Recognition of a DUF3908 family protein by a nanobody

The target was a DUF3908 family protein from an unclassified Paenibacillus. Its site was built largely from helices and loops, and mixed aromatic side chains with acidic ones.

Target sequence: MHNYKEFKKNFSQPVFGQYWKMFSAIQNNINDDEVRAFYPKNFFNDSKEKEFYALTDKNIFLFKESDAVVTISYFKEVRVEKLQLTRPYNRSEELQLEIKLCSGDKFIFDSMKDSNDDWAYHYVEYIEEIYKLLK

Starting nanobody sequence: QVQLVESGGGLVQAGGSLRLSCAASGFTFSGNLNYWYRQAPGKEREWVAAILFGESDTRYADSVKGRFTISRDNAKNTVYLQMNSLKPEDTAVYYCNVLKPRRGFFFEDYWGQGTQVTVSA

Predicted complex (target, then binder):
């Protein structure tokens, strides 16, 4: 599952209770079936704050957890100005996507920086799904 | 091939301590989710402790908080469960469990054979 339903299934168990507020925030804003691409930035990196991106057909939602706060940023009816993929020739686990919206908002997804060595390959797939959705 | 071998179980009096070890071969613990479960006779298997993405990212079931400590030694490729202030209700077979990430958000699930812990009154 390169999608939100499988992520939610695996990471909503009691051992992950600290993320229940994040999942509740997502559920209050988006039906599970509306999520076309999902990107849990930094989820597998214990030194960084978690940022969950949920992309629908026209919108981008960003859910940030910092201390005792969940911040929801809603980018409505986005228009993409530029998509830039960067893929090193000999590193199949490395992929960077820069998204520039006409609004001026910018997002950078980086399989290595946003994950860890063991998950970077999977983050390539998540980035490719975002690119496919937005191009 | 991934193999998990638990050790350190045994018979101990209430109030005593034991340290369980889980040694892995065929993979490293980095990037995987590591759990201890236990199963008492006639009961369902229950989660006890987890060490997640970092060495300080630990979780405990309410019944063991303050008494049990999970840790990981990446150099020895071993996960530990330090069990203090043991009670008769802690008597169970203790299982090491590893979830190894696969494509997407799927996980491959590995279990050890278990080690018996018996706490006498």
């Amino acid at each position: 599952m390169h999608n939100y339903k499988e992520f939610k299934k695996n990471f909503s168990q009691p051992v992950f209770g600290q993320y229940w507020k994040m999942f509740s925030a997502i559920q209050n804003n988006i039906n599970d079936d509306e999520v076309r691409a999902f990107y849990p930035k930094n989820f597998f990196n214990d030194s960084k704050e978690k940022e969950f991106y949920a992309l629908t057909d026209k919108n981008i939602f960003l859910f940030k957890e910092s201390d005792a706060v969940v911040t929801i940023s809603y980018f409505k009816e986005v228009r993409v100005e530029k998509l830039q993929l960067t893929r090193p020739y000999n590193r199949s686990e490395e992929l960077q996507l820069e998204i520039k919206l006409c609004s001026g908002d910018k997002f950078i997804f980086d399989s290595m920086k946003d994950s860890n060595d063991d998950w970077a390959y999977h983050y390539v797939e998540y980035i490719e799904e975002i690119y496919k959705l937005l191009k | 091939q991934v193999q998990l071998v638990e050790s350190g179980g045994g018979l101990v009096q209430a109030g005593g301590s034991l340290r369980l070890s889980c040694a892995a071969s065929g993979f490293t613990f980095s990037g995987n989710l590591n759990y201890w479960y236990r199963q008492a006779p006639g009961k369902e298997r229950e989660w006890v402790a987890a060490i997640l993405f970092g060495e300080s990212d630990t979780r405990y079931a309410d019944s063991v908080k303050g008494r049990f400590t999970i840790s990981r030694d990446n150099a020895k490729n071993t996960v530990y469960l330090q069990m203090n202030s043991l009670k008769p209700e802690d008597t169970a077979v203790y299982y090491c469990n590893v979830l190894k990430p696969r494509r997407g958000f799927f996980f491959e699930d590995y279990w050890g054979q278990g080690t018996q812990v018996t706490v006498s009154a």

Every structure and every verdict on binding here came from prediction, and none was measured. Residues are numbered sequentially along each chain, not by an antibody scheme.

At the start, the nanobody's CDR1 met target F11 and D118, while CDR2 lay against V15, F16, F43 and F44. CDR3 covered a stretch that included target E6, F7, N10, W119, E125 and Y126. Each variant was made from the best design so far, the incumbent, and compared with it.

The first variant combined F53M and R59F in CDR2 and came out behind in the prediction. Binder F53 had rested against target F43 and F44, while R59 had hydrogen-bonded to target Q18 and the backbone of V15. Phenylalanine cannot make those bonds, but the variant had no reliable modelled position, and neither change could be blamed alone.

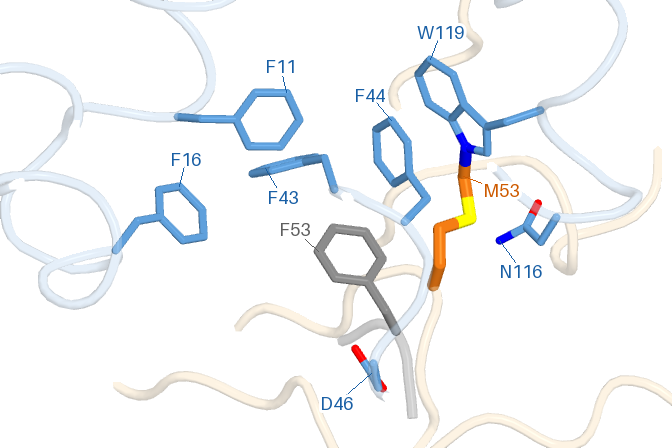
F53M near target F16, F43 and F44, with the old side chain in gray, the new one in orange and target residues in blue. Throughout, dashed lines are the polar contacts of just the one model drawn; some don't hold up in repeat predictions, and the text doesn't count them.

F106W, in CDR3, also fell behind the starting design. The phenylalanine had lain against target E6, and with tryptophan the nanobody could not be placed with confidence. The larger ring may have been hard to accommodate there.

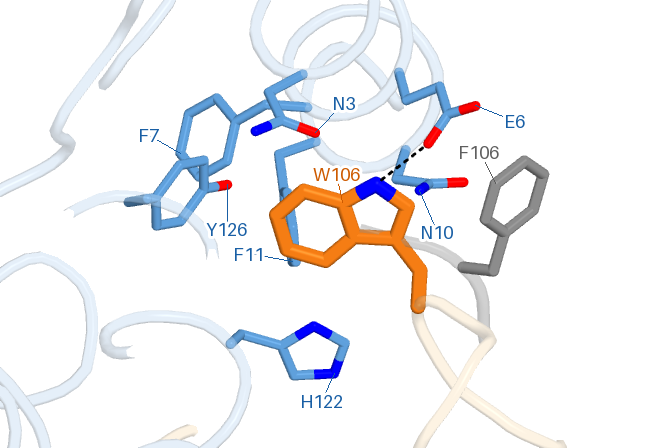
F106W beside target E6, F7 and N10.

With L52F in CDR2, the prediction put the variant behind. Leucine had made a nonpolar contact with target F16. Two phenyl rings can pair well, but no dependable complex emerged, so the smaller, branched side chain perhaps fitted this space better.

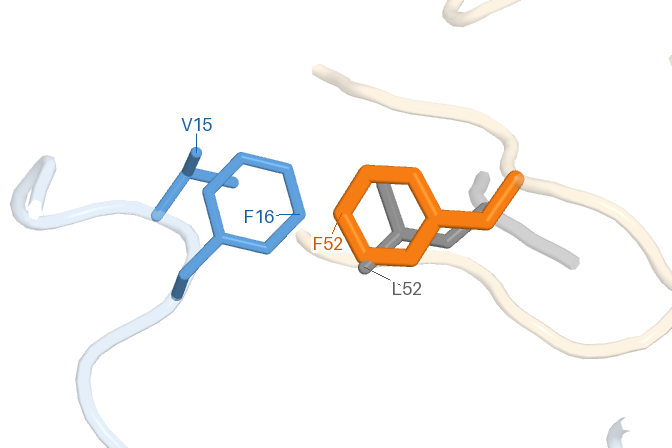
L52F with target V15 and F16.

The CDR3 change P101Q came out behind as well. Proline had sat against the indole of target W119, and the glutamine variant gave no trustworthy arrangement. A flexible polar chain was plausibly a poorer partner than a ring for that aromatic surface.

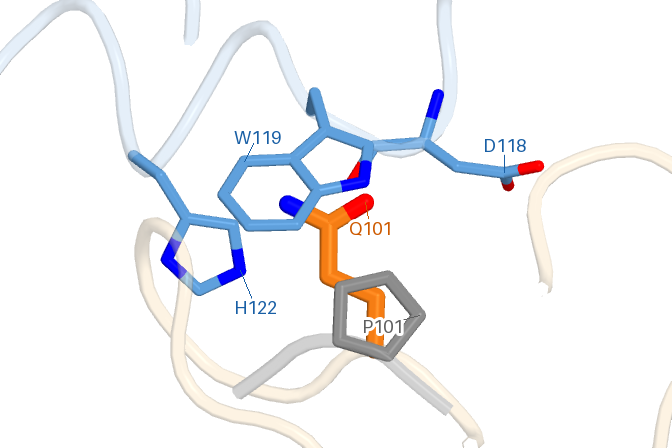
P101Q, laid onto the earlier design's pose, near target D118, W119 and H122.

G54N, in CDR2, left the design behind the incumbent. The glycine had only grazed target D46, and the variant's placement was uncertain. That faint contact did not explain the result, though the loop may have needed glycine's small size or backbone freedom.

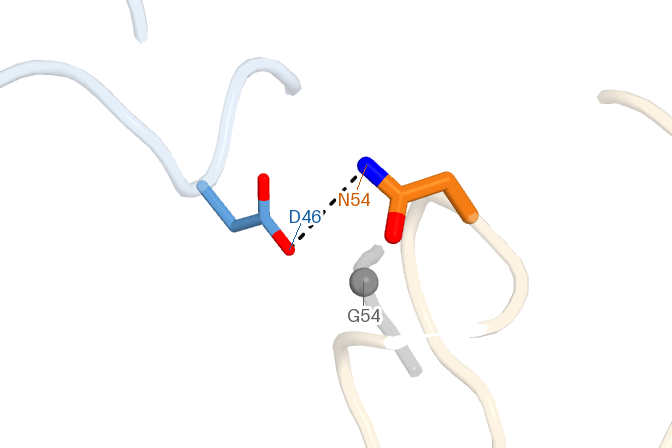
G54N next to target D46.

Together, G54E and R59N came out far behind in the prediction. No credible complex was obtained. Glutamate would have brought a negative charge near target D46, and asparagine was probably too short to keep arginine's hydrogen bonds to target V15 and Q18. Either change could have contributed.

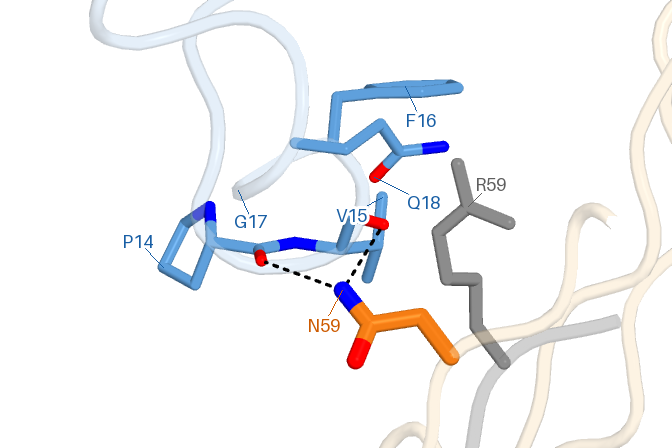
R59N beside target V15, F16 and Q18.

A variant carrying P101Y and F106S in CDR3 came out ahead in the prediction. Where proline had touched only target W119, tyrosine lay against W119, H122 and Y126 and hydrogen-bonded to E125 and Y126. Serine kept the contact with target E6. Elsewhere, the backbones of binder G31 and G104 gained hydrogen bonds to target H122 and E125, respectively, and binder R72 formed a salt bridge with target D118. A ring tipped with a hydroxyl seemed well suited to this aromatic and polar patch, although the two changes were not tested separately. Both were carried forward.

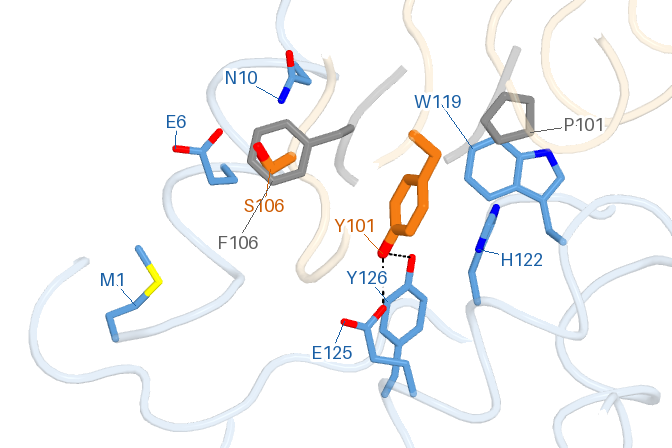
P101Y and F106S with target E6, W119, H122, E125 and Y126.

Y101R came out behind this new incumbent. Arginine still lay against target W119 and H122, but gave up the contact with Y126 and the tyrosine's hydrogen bonds. Binder G31 also lost its bond to target H122. New hydrogen bonds from binder G104 to target Y126 and from binder S106 to target E6 apparently did not compensate.

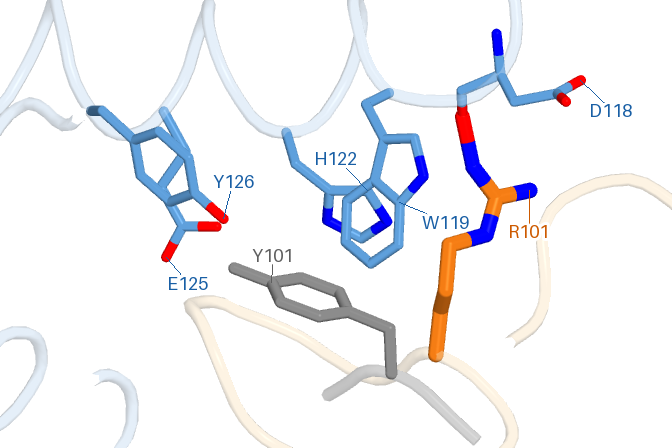
Y101R among target W119, H122, E125 and Y126.

In CDR1, G31Y put the design behind in the prediction. The tyrosine leaned on target D118, replacing glycine's backbone hydrogen bond to H122. The salt bridge from binder R72 to D118 disappeared, as did the bonds from binder Y101 and G104 to target E125. The added bulk seemed to unsettle the surrounding polar network.

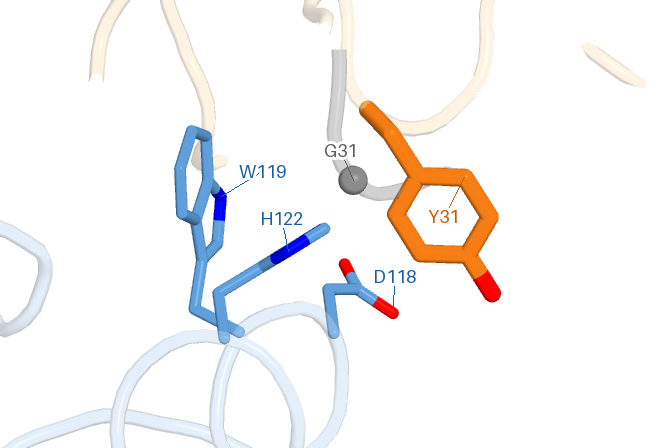
G31Y near target D118, W119 and H122.

The pairing of L52R in CDR2 with F105L in CDR3 finished far behind. Binder L52 had touched target F16, while F105 had nestled among target N3, E6, F7, F38, P40 and Y126, its backbone bonded to N10. The variant could not be positioned reliably. A charge beside F16 and a smaller side chain in that pocket were both plausible costs, but their shares could not be separated.

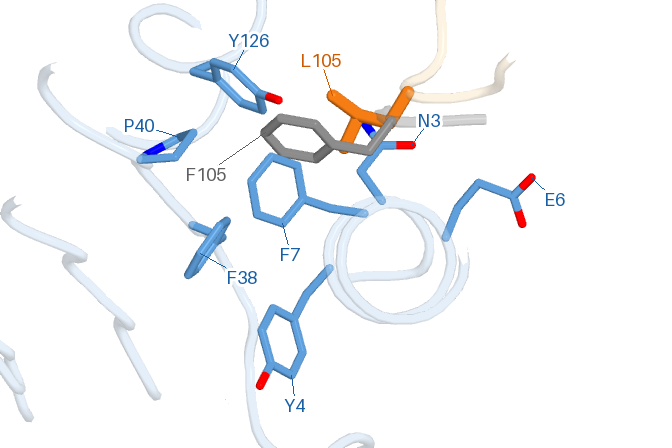
F105L among target F7, F38, P40 and Y126.

The prediction placed N32F, in CDR1, behind the incumbent. Asparagine had just brushed target W119, and phenylalanine found no consistent partner. Meanwhile binder G31, R72 and Y101 lost their polar links to target H122, D118 and E125, respectively, which suggested that the ring disturbed its neighbours without adding anything.

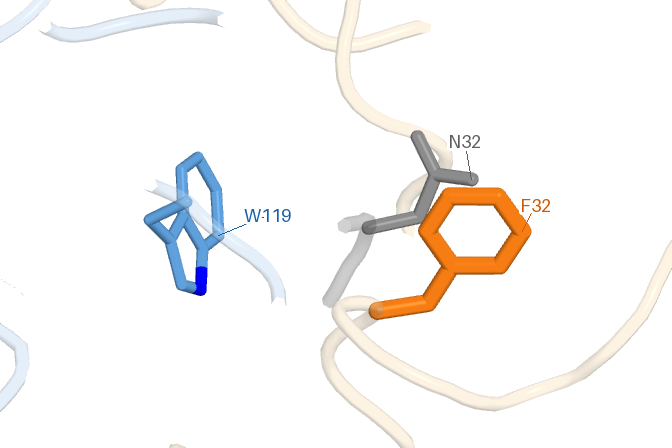
N32F beside target W119.

F107N, in CDR3, came out far behind. The phenylalanine had rested on target N10, F11 and W119, and without it no convincing complex was predicted. A small amide probably could not replace a ring that spanned aromatic residues from separate parts of the target chain.

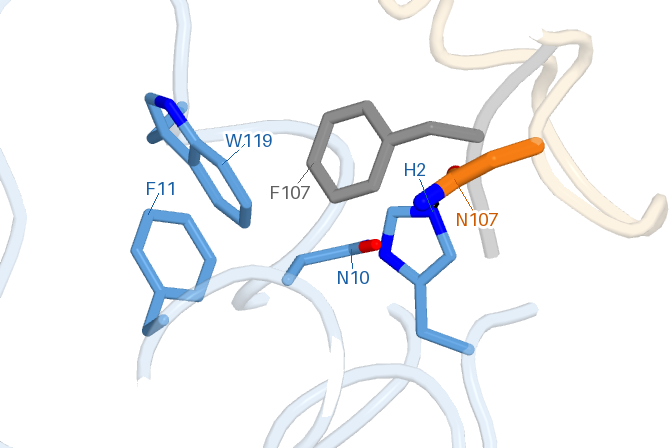
F107N with target N10, F11 and W119.

The CDR2 change F53G came out ahead in the prediction and was kept. Phenylalanine had contacted target F16, F43 and F44, with a backbone hydrogen bond to N116, whereas glycine only skimmed N116, D118 and W119. Binder F105 also lost touch with target F38. The contacts therefore did not explain the gain; glycine may have let the loop settle with less strain.

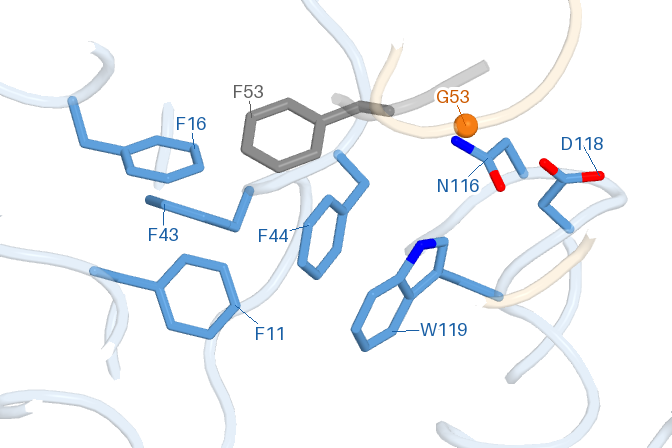
F53G near target F16, F43, F44 and N116.

On that background, F107T fell far behind. Threonine made a hydrogen bond to target E6 but abandoned the ring's contacts with N10, F11 and W119. Binder F105 moved onto target E125 and lost its hold on F7 and N10, and binder Y101 lost its bond to E125. As with asparagine, a small polar residue seemed unable to keep CDR3 seated.

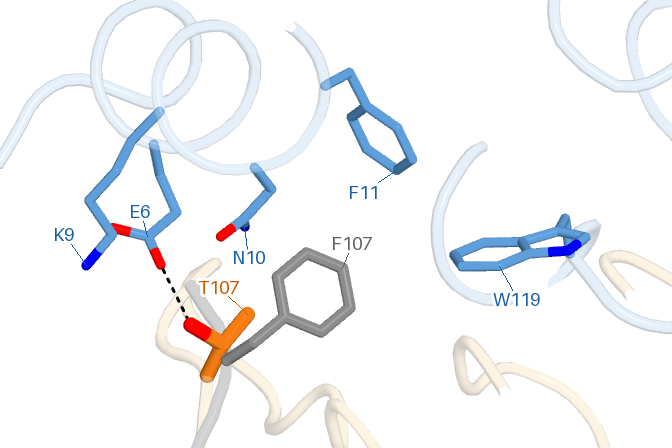
F107T with target E6, N10, F11 and W119.

Y101R, now made in the incumbent carrying G53, again came out behind. This time arginine formed a salt bridge with target E125 and both touched and hydrogen-bonded to H122, but it lost tyrosine's contact with W119 and bond to Y126. Even a complementary charge was apparently worth less here than the phenol ring.

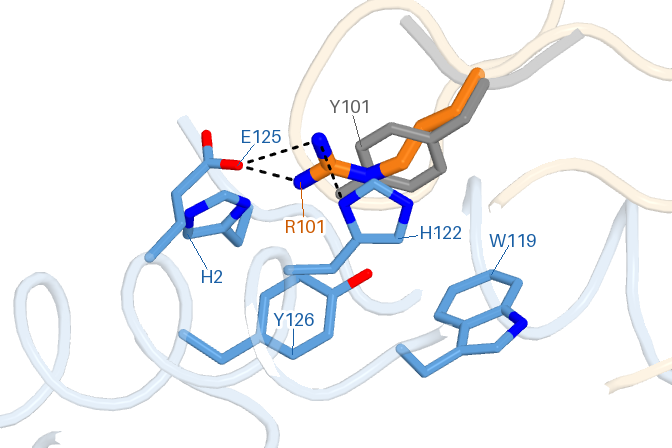
Y101R near target W119, H122, E125 and Y126.

G31P in CDR1, combined with T58L in CDR2, left the variant far behind in the prediction. Proline pressed against target D118, and glycine's backbone hydrogen bond to H122 was gone. Binder position 58 had no lasting contact with the target before or after. Proline's rigid backbone was the more obvious suspect, given the similar exchange of contacts in G31Y, but an indirect effect of T58L could not be excluded.

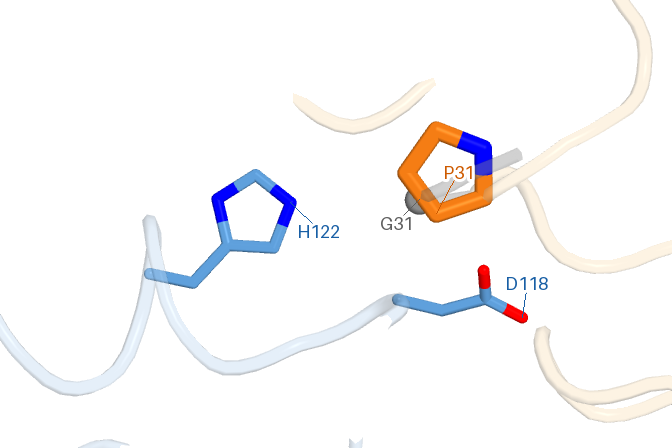
G31P beside target D118 and H122.

With D57N in CDR2, the variant came out ahead and became the incumbent. The aspartate had sat close to target D46, another negative charge. Asparagine lightly touched target F44 and D46, and the backbone of binder G53 gained a hydrogen bond to target N116. Removing a repulsion while keeping nearly the same shape was the likely benefit.

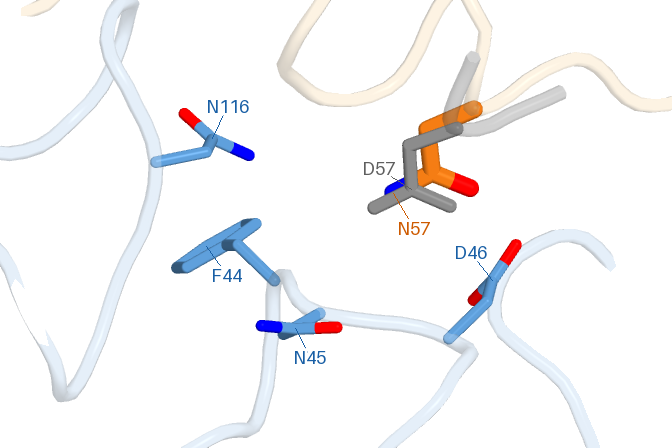
D57N near target F44, D46 and N116.

That variant was the best overall, carrying F53G, D57N, P101Y and F106S. It came out far ahead of the starting design in the prediction, and its interface was modelled with moderate confidence.

Final nanobody sequence: QVQLVESGGGLVQAGGSLRLSCAASGFTFSGNLNYWYRQAPGKEREWVAAILGGESNTRYADSVKGRFTISRDNAKNTVYLQMNSLKPEDTAVYYCNVLKYRRGFSFEDYWGQGTQVTVSA

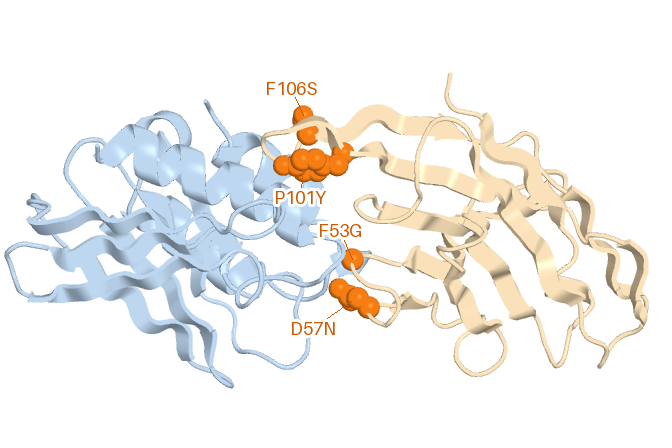
The whole final complex, with the target in pale blue, the binder in pale orange and the side chains that differ from the start as orange spheres.

The predictions favored an interface carried by aromatic residues in CDR3. Binder position 101 did best with tyrosine, which joined ring contacts at target W119 and H122 to hydrogen bonds with E125 and Y126. Position 107 called for phenylalanine across target F11 and W119. Binder F105 filled the pocket around target F7, P40 and Y126, although it was never changed alone, while a small serine sufficed at 106.

Around this core, the predictions favored leucine at binder position 52 against target V15 and F16, glycine at 31, 53 and 54, and a neutral amide at 57. Binder R59 and R72 ended up paired with target D46 and D118, respectively. The things to avoid were added bulk at binder positions 31, 32, 52 and 106, glutamine or arginine at 101, small polar residues at 107, and negative charge near target D46.